Scientist: The target is a virion structural protein, with this sequence: MATNFKNALGTCGTAQAVAYTAPAGRGTVITSATFCNITDNSTPNVSVSVTSGGVTKHVLFKAMVPANGTLTLKPEAQIVLKPGDTLNVQASAAAAIDYVISATEL

The starting binder is this nanobody: QVQLVESGGGLVQAGGSLRLSCAASGFDSSRNPMYWYRQAPGKEREWVAAINRYGTYQEYADSVKGRFTISRDNAKNTVYLQMNSLKPEDTAVYYCYVKRGRDYWGQGTQVTVSA

Here is the predicted structure of the unmutated complex.
Amino acid sequence: MATNFKNALGTCGTAQAVAYTAPAGRGTVITSATFCNITDNSTPNVSVSVTSGGVTKHVLFKAMVPANGTLTLKPEAQIVLKPGDTLNVQASAAAAIDYVISATEL
Amino acid sequence: QVQLVESGGGLVQAGGSLRLSCAASGFDSSRNPMYWYRQAPGKEREWVAAINRYGTYQEYADSVKGRFTISRDNAKNTVYLQMNSLKPEDTAVYYCYVKRGRDYWGQGTQVTVSA
Repeated sequence: MATNFKNALGTCGTAQAVAYTAPAGRGTVITSATFCNITDNSTPNVSVSVTSGGVTKHVLFKAMVPANGTLTLKPEAQIVLKPGDTLNVQASAAAAIDYVISATEL
Repeated sequence: QVQLVESGGGLVQAGGSLRLSCAASGFDSSRNPMYWYRQAPGKEREWVAAINRYGTYQEYADSVKGRFTISRDNAKNTVYLQMNSLKPEDTAVYYCYVKRGRDYWGQGTQVTVSA
């Protein structure tokens, strides 16, 4: 089986939305995720969750991101997604937080 | 002094189009996301659309998705809302909004959509 290095880039909306879907037939390890507040003078928050088998649990819940700052998930224990699992994102303000997700599909 | 001035509202028949403008002054709006809200008679003010500082990401309320387009011209310090396929339920006062430490609102522009 060939290891695939993947990324996903986007902007967090105000509704919870899928940022990464683990493909069928492969396990996925999220190796990092960054959330950059591209505003000068606000402190929106970000929430990150995993959905697996219809169950959703948070990795980050309303974590504030400083103006012009970045919040980085550097998992000491890596986030594993089974085939079909999703990593989801949501911000408290639209158009304010960009994300970059790095993953390895096995 | 921070000021937001909306224009372009008016009376239009259902199915018609309008383009709203929001001219910002007293600050460089190109460093902020910008937002449109609206308030219909007897209802609370609701979010309509957002655009990031670069104009590369837009987000819309479900009720207007596919019909409205937010855009910006940072050289003119101006944000726009193109409203197509207008419906009577789009009748409202439309407000431009920015958060810069504090909340700043324009005075609004009336949009009336007749059947």

All structures and binding effects here are computed predictions, not laboratory measurements.

Numbering sequentially along each chain, the first mutant makes the binder edits N32V and P33S in CDR1 and Y54F in CDR2. What happens?

Colleague: Originally, N32 hydrogen-bonds to target N41, P33 rests against target T39 and A95, and Y54 contacts target I38. Predicted affinity is lower than for the start. The mutant has no reliable bound structure, so its contacts are unknown and no single edit can be blamed.

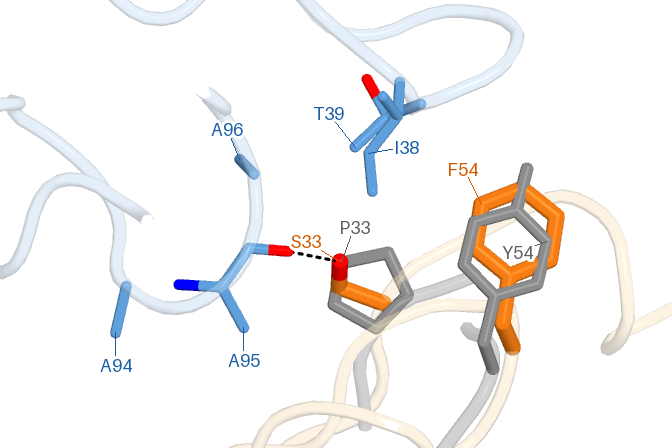
Binder edits P33S and Y54F near target I38, T39 and A95, with old side chains gray, new ones orange and target residues blue. Dashes in these pictures mark polar contacts in a single prediction; the text counts only contacts that most of the models share.

Scientist: What about N32W alone, replacing that hydrogen-bond partner of target N41?

Colleague: It is predicted to weaken binding greatly. The new contacts are uncertain, but tryptophan may be too bulky for a spot that holds a small polar amide.

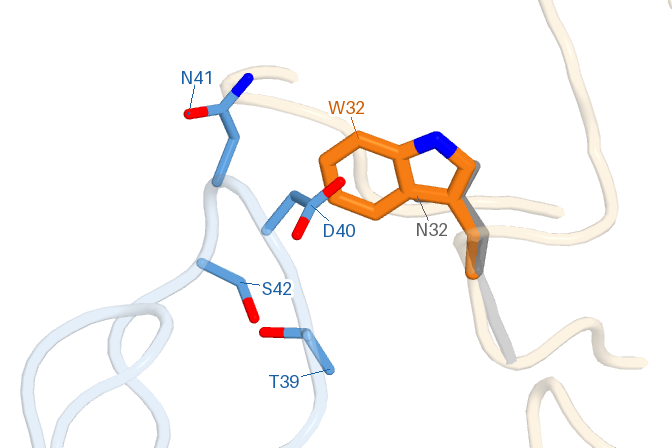
Binder edit N32W beside target D40 and N41.

Scientist: Suppose three arginines go, through R31S, R53Y and, in CDR3, R100I.

Colleague: R31 and R53 both form salt bridges with target D40, R53 also hydrogen-bonds to the backbone of target I38, and R100 grazes target N41. The combination is predicted to be very harmful. Removing both positive partners of the target's aspartate is a plausible cause, though the edits aren't separated.

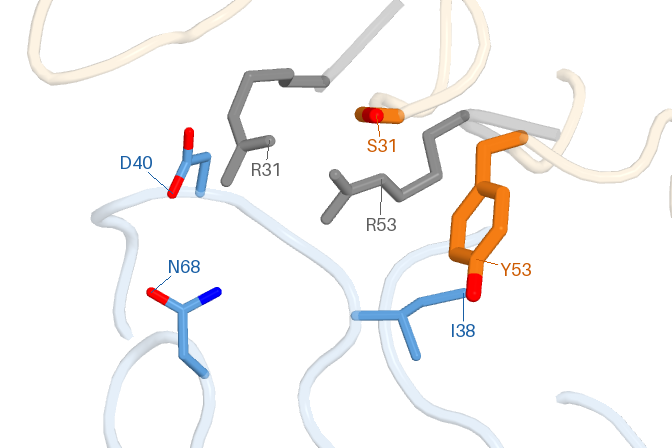
Binder edits R53Y and R31S near target I38, D40 and N68.

Scientist: How does P33I fare, where the proline lies against target T39 and A95?

Colleague: Predicted affinity is far lower. No dependable complex emerges, but the larger, branched isoleucine may not fit where the compact proline ring does.

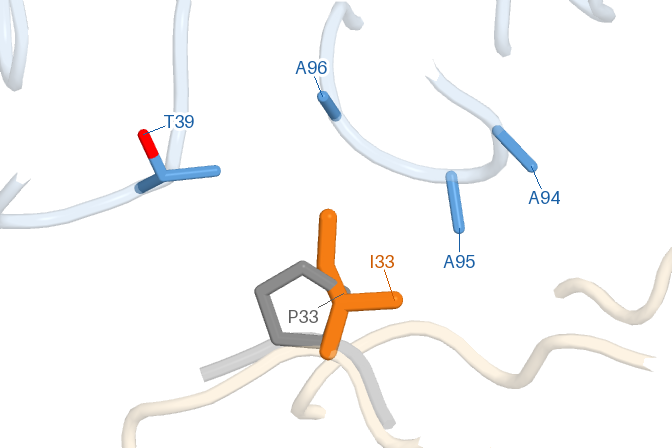
Binder edit P33I with target T39, A94 and A95.

Scientist: And N32L together with P33G?

Colleague: These replace the amide that bonds to target N41 and the ring against target T39 and A95. The pair is predicted to impair binding severely. Leucine's side chain cannot hydrogen-bond, and glycine may loosen the loop, so either could be responsible.

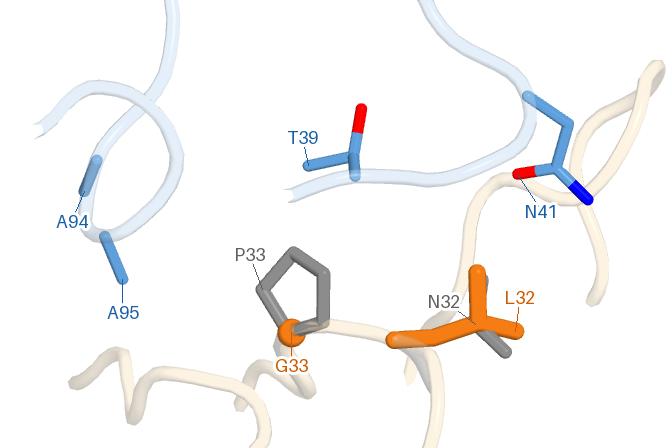
Binder edits P33G and N32L, overlaid on the earlier pose, near target T39, N41 and A95.

Scientist: What comes of pairing N32Y with Y57I?

Colleague: N32 bonds to target N41, while Y57 in CDR2 lies against target T11 and A95. Predicted affinity is much lower. Tyrosine might crowd binder position 32, as suspected for tryptophan, and isoleucine lacks the broad aromatic face of Y57.

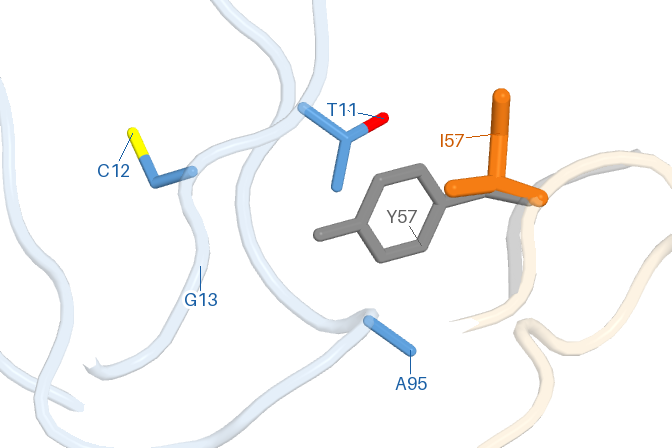
Binder edit Y57I, superposed on the earlier pose, beside target T11 and A95.

Scientist: What if Y57I comes with R100I instead, replacing an arginine that only brushes target N41?

Colleague: This too is predicted to weaken binding sharply. Sharing Y57I with the previous mutant casts suspicion on the loss of the ring, but neither mutant isolates it.

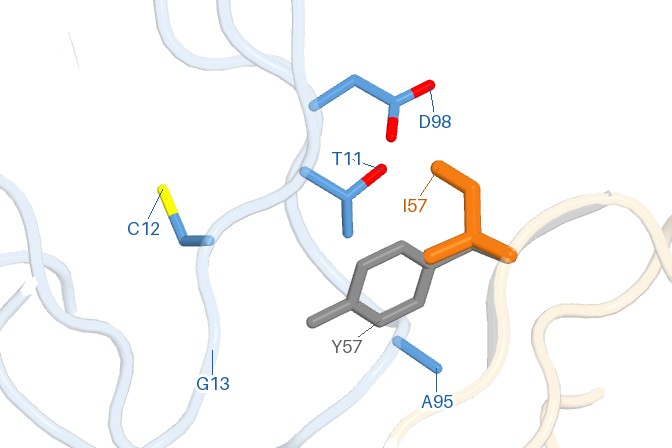
Binder edit Y57I, placed on the earlier pose, near target T11, A95 and D98.

Scientist: Binder N52 in CDR2 sits against target A95. What does N52D do?

Colleague: It is predicted to be very harmful. The shape hardly changes, so the likely problem is a negative charge beside a nonpolar alanine, where it would be poorly hydrated. There is no trustworthy structure to confirm that.

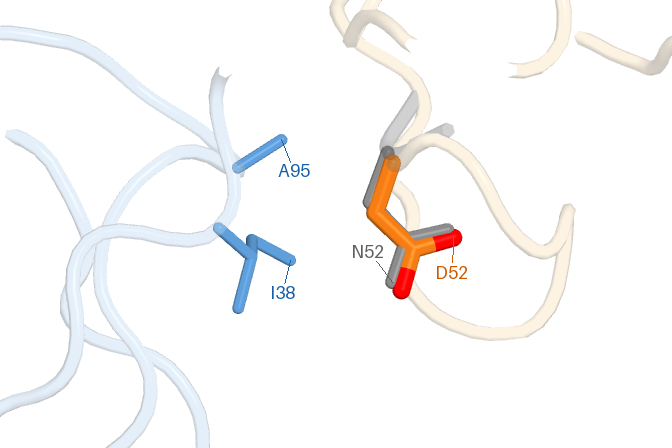
Binder edit N52D with target I38 and A95.

Scientist: And R31Q by itself, at one of the salt bridges to target D40?

Colleague: Predicted affinity is lower, though the drop is less severe than with three arginines replaced. Glutamine is polar but neutral, so it presumably gives up the charge pairing with nothing in this mutant to compensate.

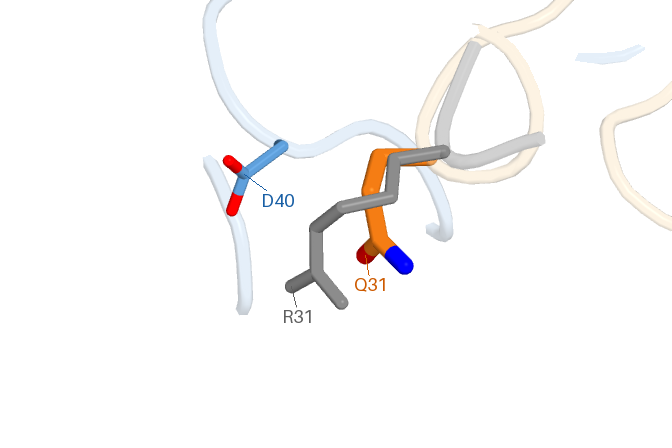
Binder edit R31Q beside target D40.

Scientist: Binder A50 in CDR2 only just reaches target A94 and A95. How about A50M?

Colleague: That is predicted to impair binding greatly. Light contact need not mean spare room, and the long methionine may hold the target loop away from the binder.

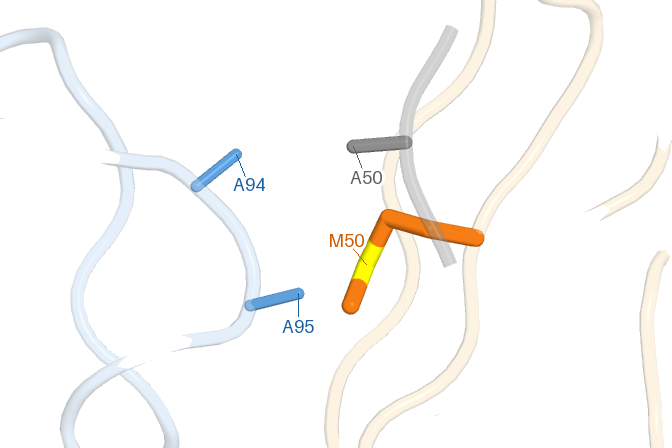
Binder edit A50M next to target A94 and A95.

Scientist: What happens with Y35W, A50G and Y57F together?

Colleague: Y35 in CDR1 presses on target A94 and hydrogen-bonds to its backbone, A50 lies close by, and Y57 covers target T11 and A95. Predicted affinity is far lower. Both tyrosine hydroxyls disappear and a larger ring arrives, and any of these changes, or the glycine, could disturb the fit.

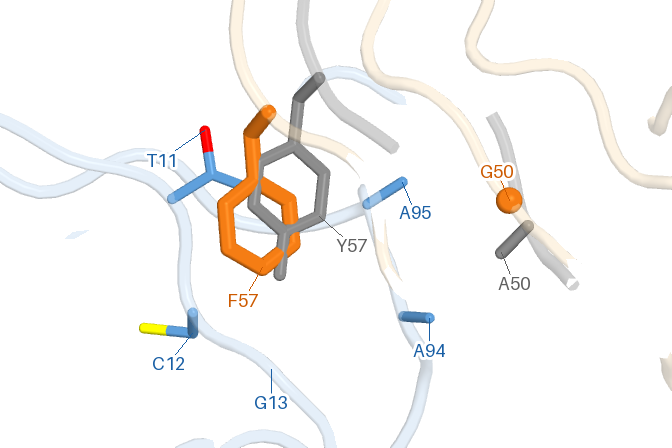
Binder edits Y57F and A50G near target T11, A94 and A95.

Scientist: And the mutant with R31D, N52I and E59Q?

Colleague: R31 pairs with target D40, and N52 touches target A95. E59 in CDR2 contacts target G13 and A94 and bonds to the backbone of target T14. The set is predicted to weaken binding greatly. Repulsion between the new aspartate and target D40 is one possibility, but the other edits may contribute.

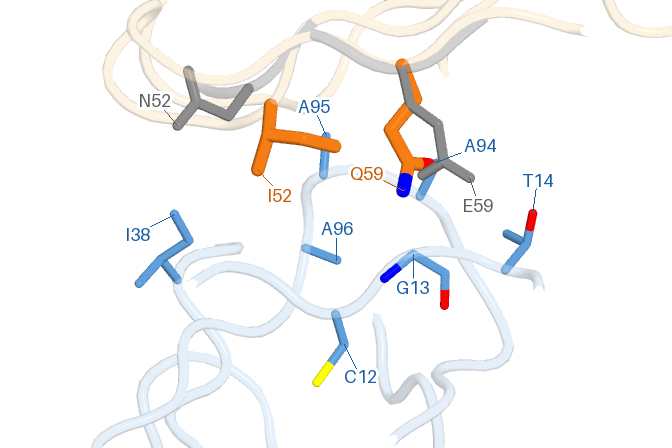
Binder edits E59Q and N52I, overlaid on the earlier pose, near target G13, T14, A94 and A95.

Scientist: What about P33S with R100Y?

Colleague: P33 leans on target T39 and A95, and R100 hardly reaches target N41. This pair is predicted to improve binding, and it becomes the running best. S33 keeps contact with target A95 and hydrogen-bonds to its backbone, while Y100 settles against target N41. Binder N32, A50 and K99 gain packing with target D40, A94 and S42, respectively. Meanwhile, binder Y54 loses its packing with target I38, and binder E59 its bond to target T14.

Serine probably suits the site by adding a hydrogen bond without isoleucine's bulk. It also appeared in the first mutant, however, so the accompanying edits matter, and neither edit here earns sole credit.

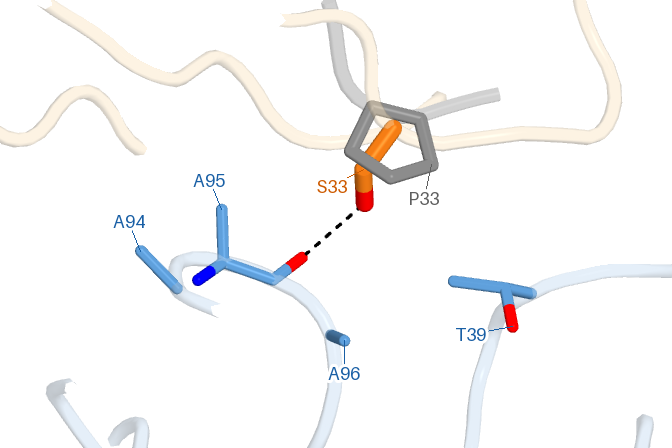
Binder edit P33S among target T39, A94, A95 and A96.

Scientist: On that new background, what do I51M, R53S and G101V do?

Colleague: I51 in CDR2 skims target A95, R53 contacts target I38 and bonds to its backbone, and G101 in CDR3 makes a backbone-to-backbone hydrogen bond with target N41. Predicted affinity is much lower than for the running best. Serine may be too short to stand in for arginine, and valine may disfavor the backbone shape that glycine allows.

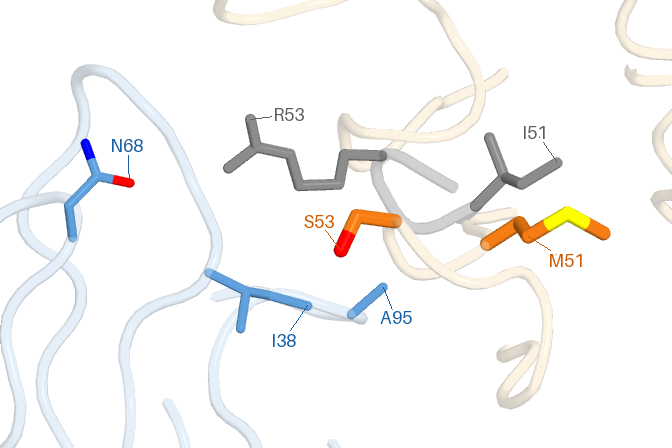
Binder edits R53S and I51M near target I38, N68 and A95.

Scientist: How about R31G, Q58M and Y100H?

Colleague: R31 now meets target D40 through packing, a salt bridge and a bond between backbones. Q58 in CDR2 has no consistent target contact, and Y100 rests on target N41. The trio is predicted to strengthen binding, and all three are carried forward.

G31 keeps the backbone bond, H100 both touches and hydrogen-bonds to target N41, and M58 still has no steady partner. Binder R53 regains a salt bridge with target D40, while binder N32 loses its packing and hydrogen bond to that residue. Histidine's new bond may help, and R53 taking over the charge pairing could explain why losing R31 is tolerated here, unlike in R31Q.

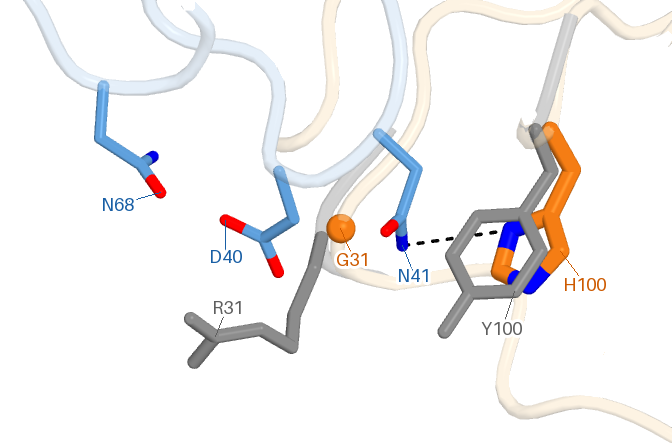
Binder edits R31G and Y100H beside target D40 and N41.

Scientist: Binder Y54 now makes only glancing contact with target I38. What does Y54F do alone?

Colleague: It is predicted to be helpful and joins the running best. F54 packs against target I38, probably because a ring without the polar hydroxyl better suits that hydrophobic side chain. The first mutant contained this edit too, so a losing combination can include an edit that is useful in another setting.

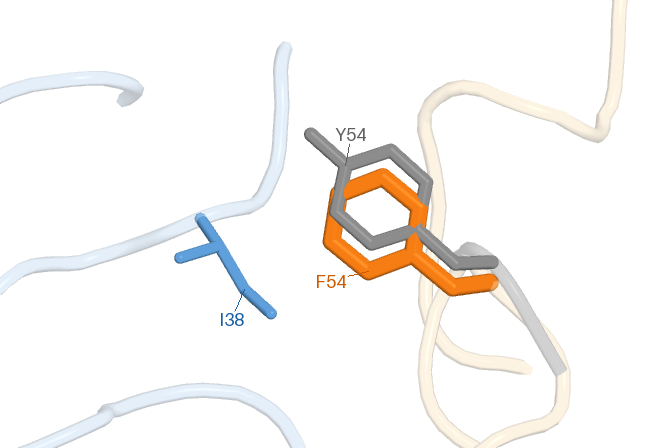
Binder edit Y54F beside target I38.

Scientist: And A50T, with the alanine now against target A94?

Colleague: Predicted affinity is far lower. The threonine's contacts can't be assigned, but together with A50M this suggests there is little room for more than a methyl group.

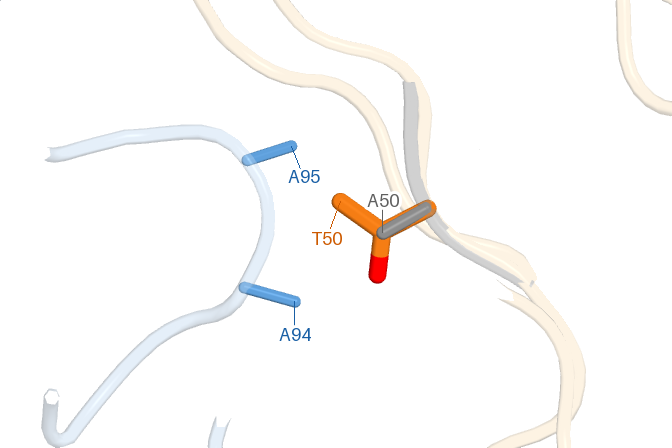
Binder edit A50T, superposed on the earlier pose, near target A94 and A95.

Scientist: What follows from N32Y, Y57F and E59D?

Colleague: N32 now only brushes target N41, Y57 still lies on target T11 and A95, and E59 skirts the target loops around G13 and A94. The combination is predicted to be very harmful. Those contacts don't readily explain so large a loss, although an aromatic at binder position 32 again raises the possibility of crowding.

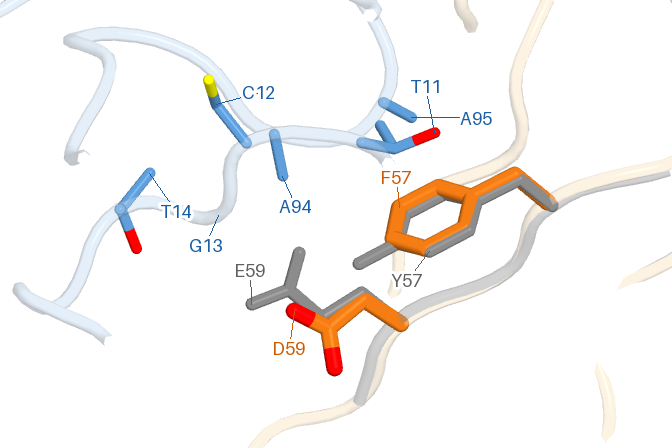
Binder edits Y57F and E59D, placed on the earlier pose, near target T11, G13 and A95.

Scientist: What about S33P, N52K and H100R?

Colleague: S33 bonds to the backbone of target A95, N52 touches that same alanine, and H100 bonds to target N41. These edits are predicted to impair binding severely. Proline cannot donate serine's hydrogen bond, arginine may not reproduce histidine's contact, and lysine brings charge where aspartate already seemed unwelcome. Their shares can't be separated.

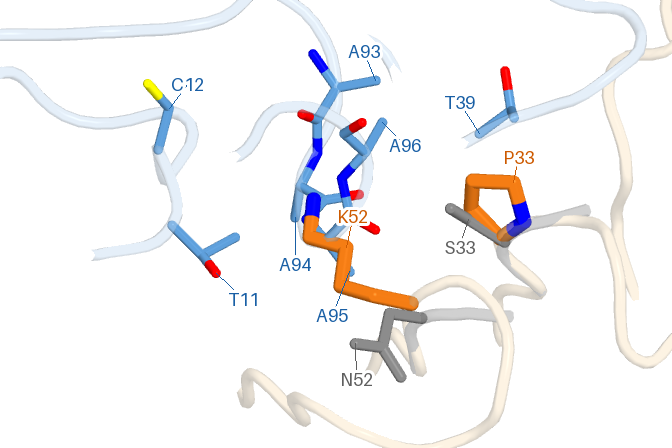
Binder edits S33P and N52K, overlaid on the earlier pose, near target T39, A94 and A95.

Scientist: Which design is best overall?

Colleague: The one carrying R31G, P33S, Y54F, Q58M and R100H. Its predicted affinity is far higher than the start's, with moderate confidence in the modelled interface. Its sequence is: QVQLVESGGGLVQAGGSLRLSCAASGFDSSGNSMYWYRQAPGKEREWVAAINRFGTYMEYADSVKGRFTISRDNAKNTVYLQMNSLKPEDTAVYYCYVKHGRDYWGQGTQVTVSA

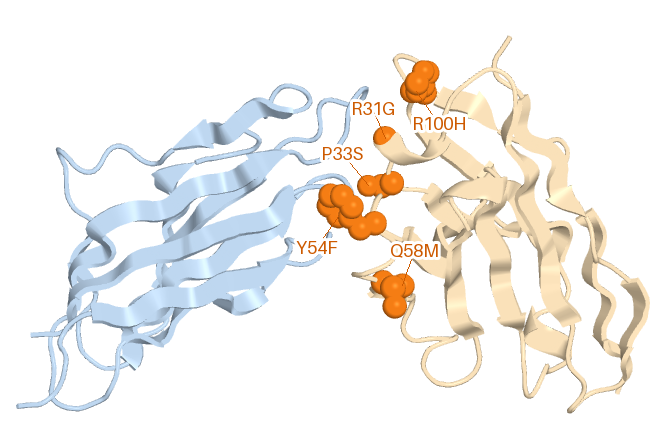
The whole final complex, with the target pale blue, the binder pale orange and side chains that differ from the start as orange spheres.

Scientist: So what does this target want from a binder?

Colleague: The predictions favor a close fit to two target loops, with several hydrogen bonds to their backbones. At target A94 and A95, they favor a small hydrogen-bonding serine at binder position 33, tyrosine at 35, alanine at 50 and neutral asparagine at 52. Binder Y57 spans target A95 and T11.

Along target I38 to S42, they favor a nonpolar ring, binder F54, against the isoleucine, and a positive charge, binder R53, paired with target D40. Binder H100 offers target N41 a polar ring, and binder K99 contacts target S42. Binder G31 and G101 bond through their backbones to target D40 and N41, respectively.

The single edits argue against a bulky aromatic at binder position 32, a branched hydrophobe at 33, larger side chains at 50 and negative charge at 52. Less directly, the combined edits argue against replacing binder Y57 or stripping away both arginines near target D40.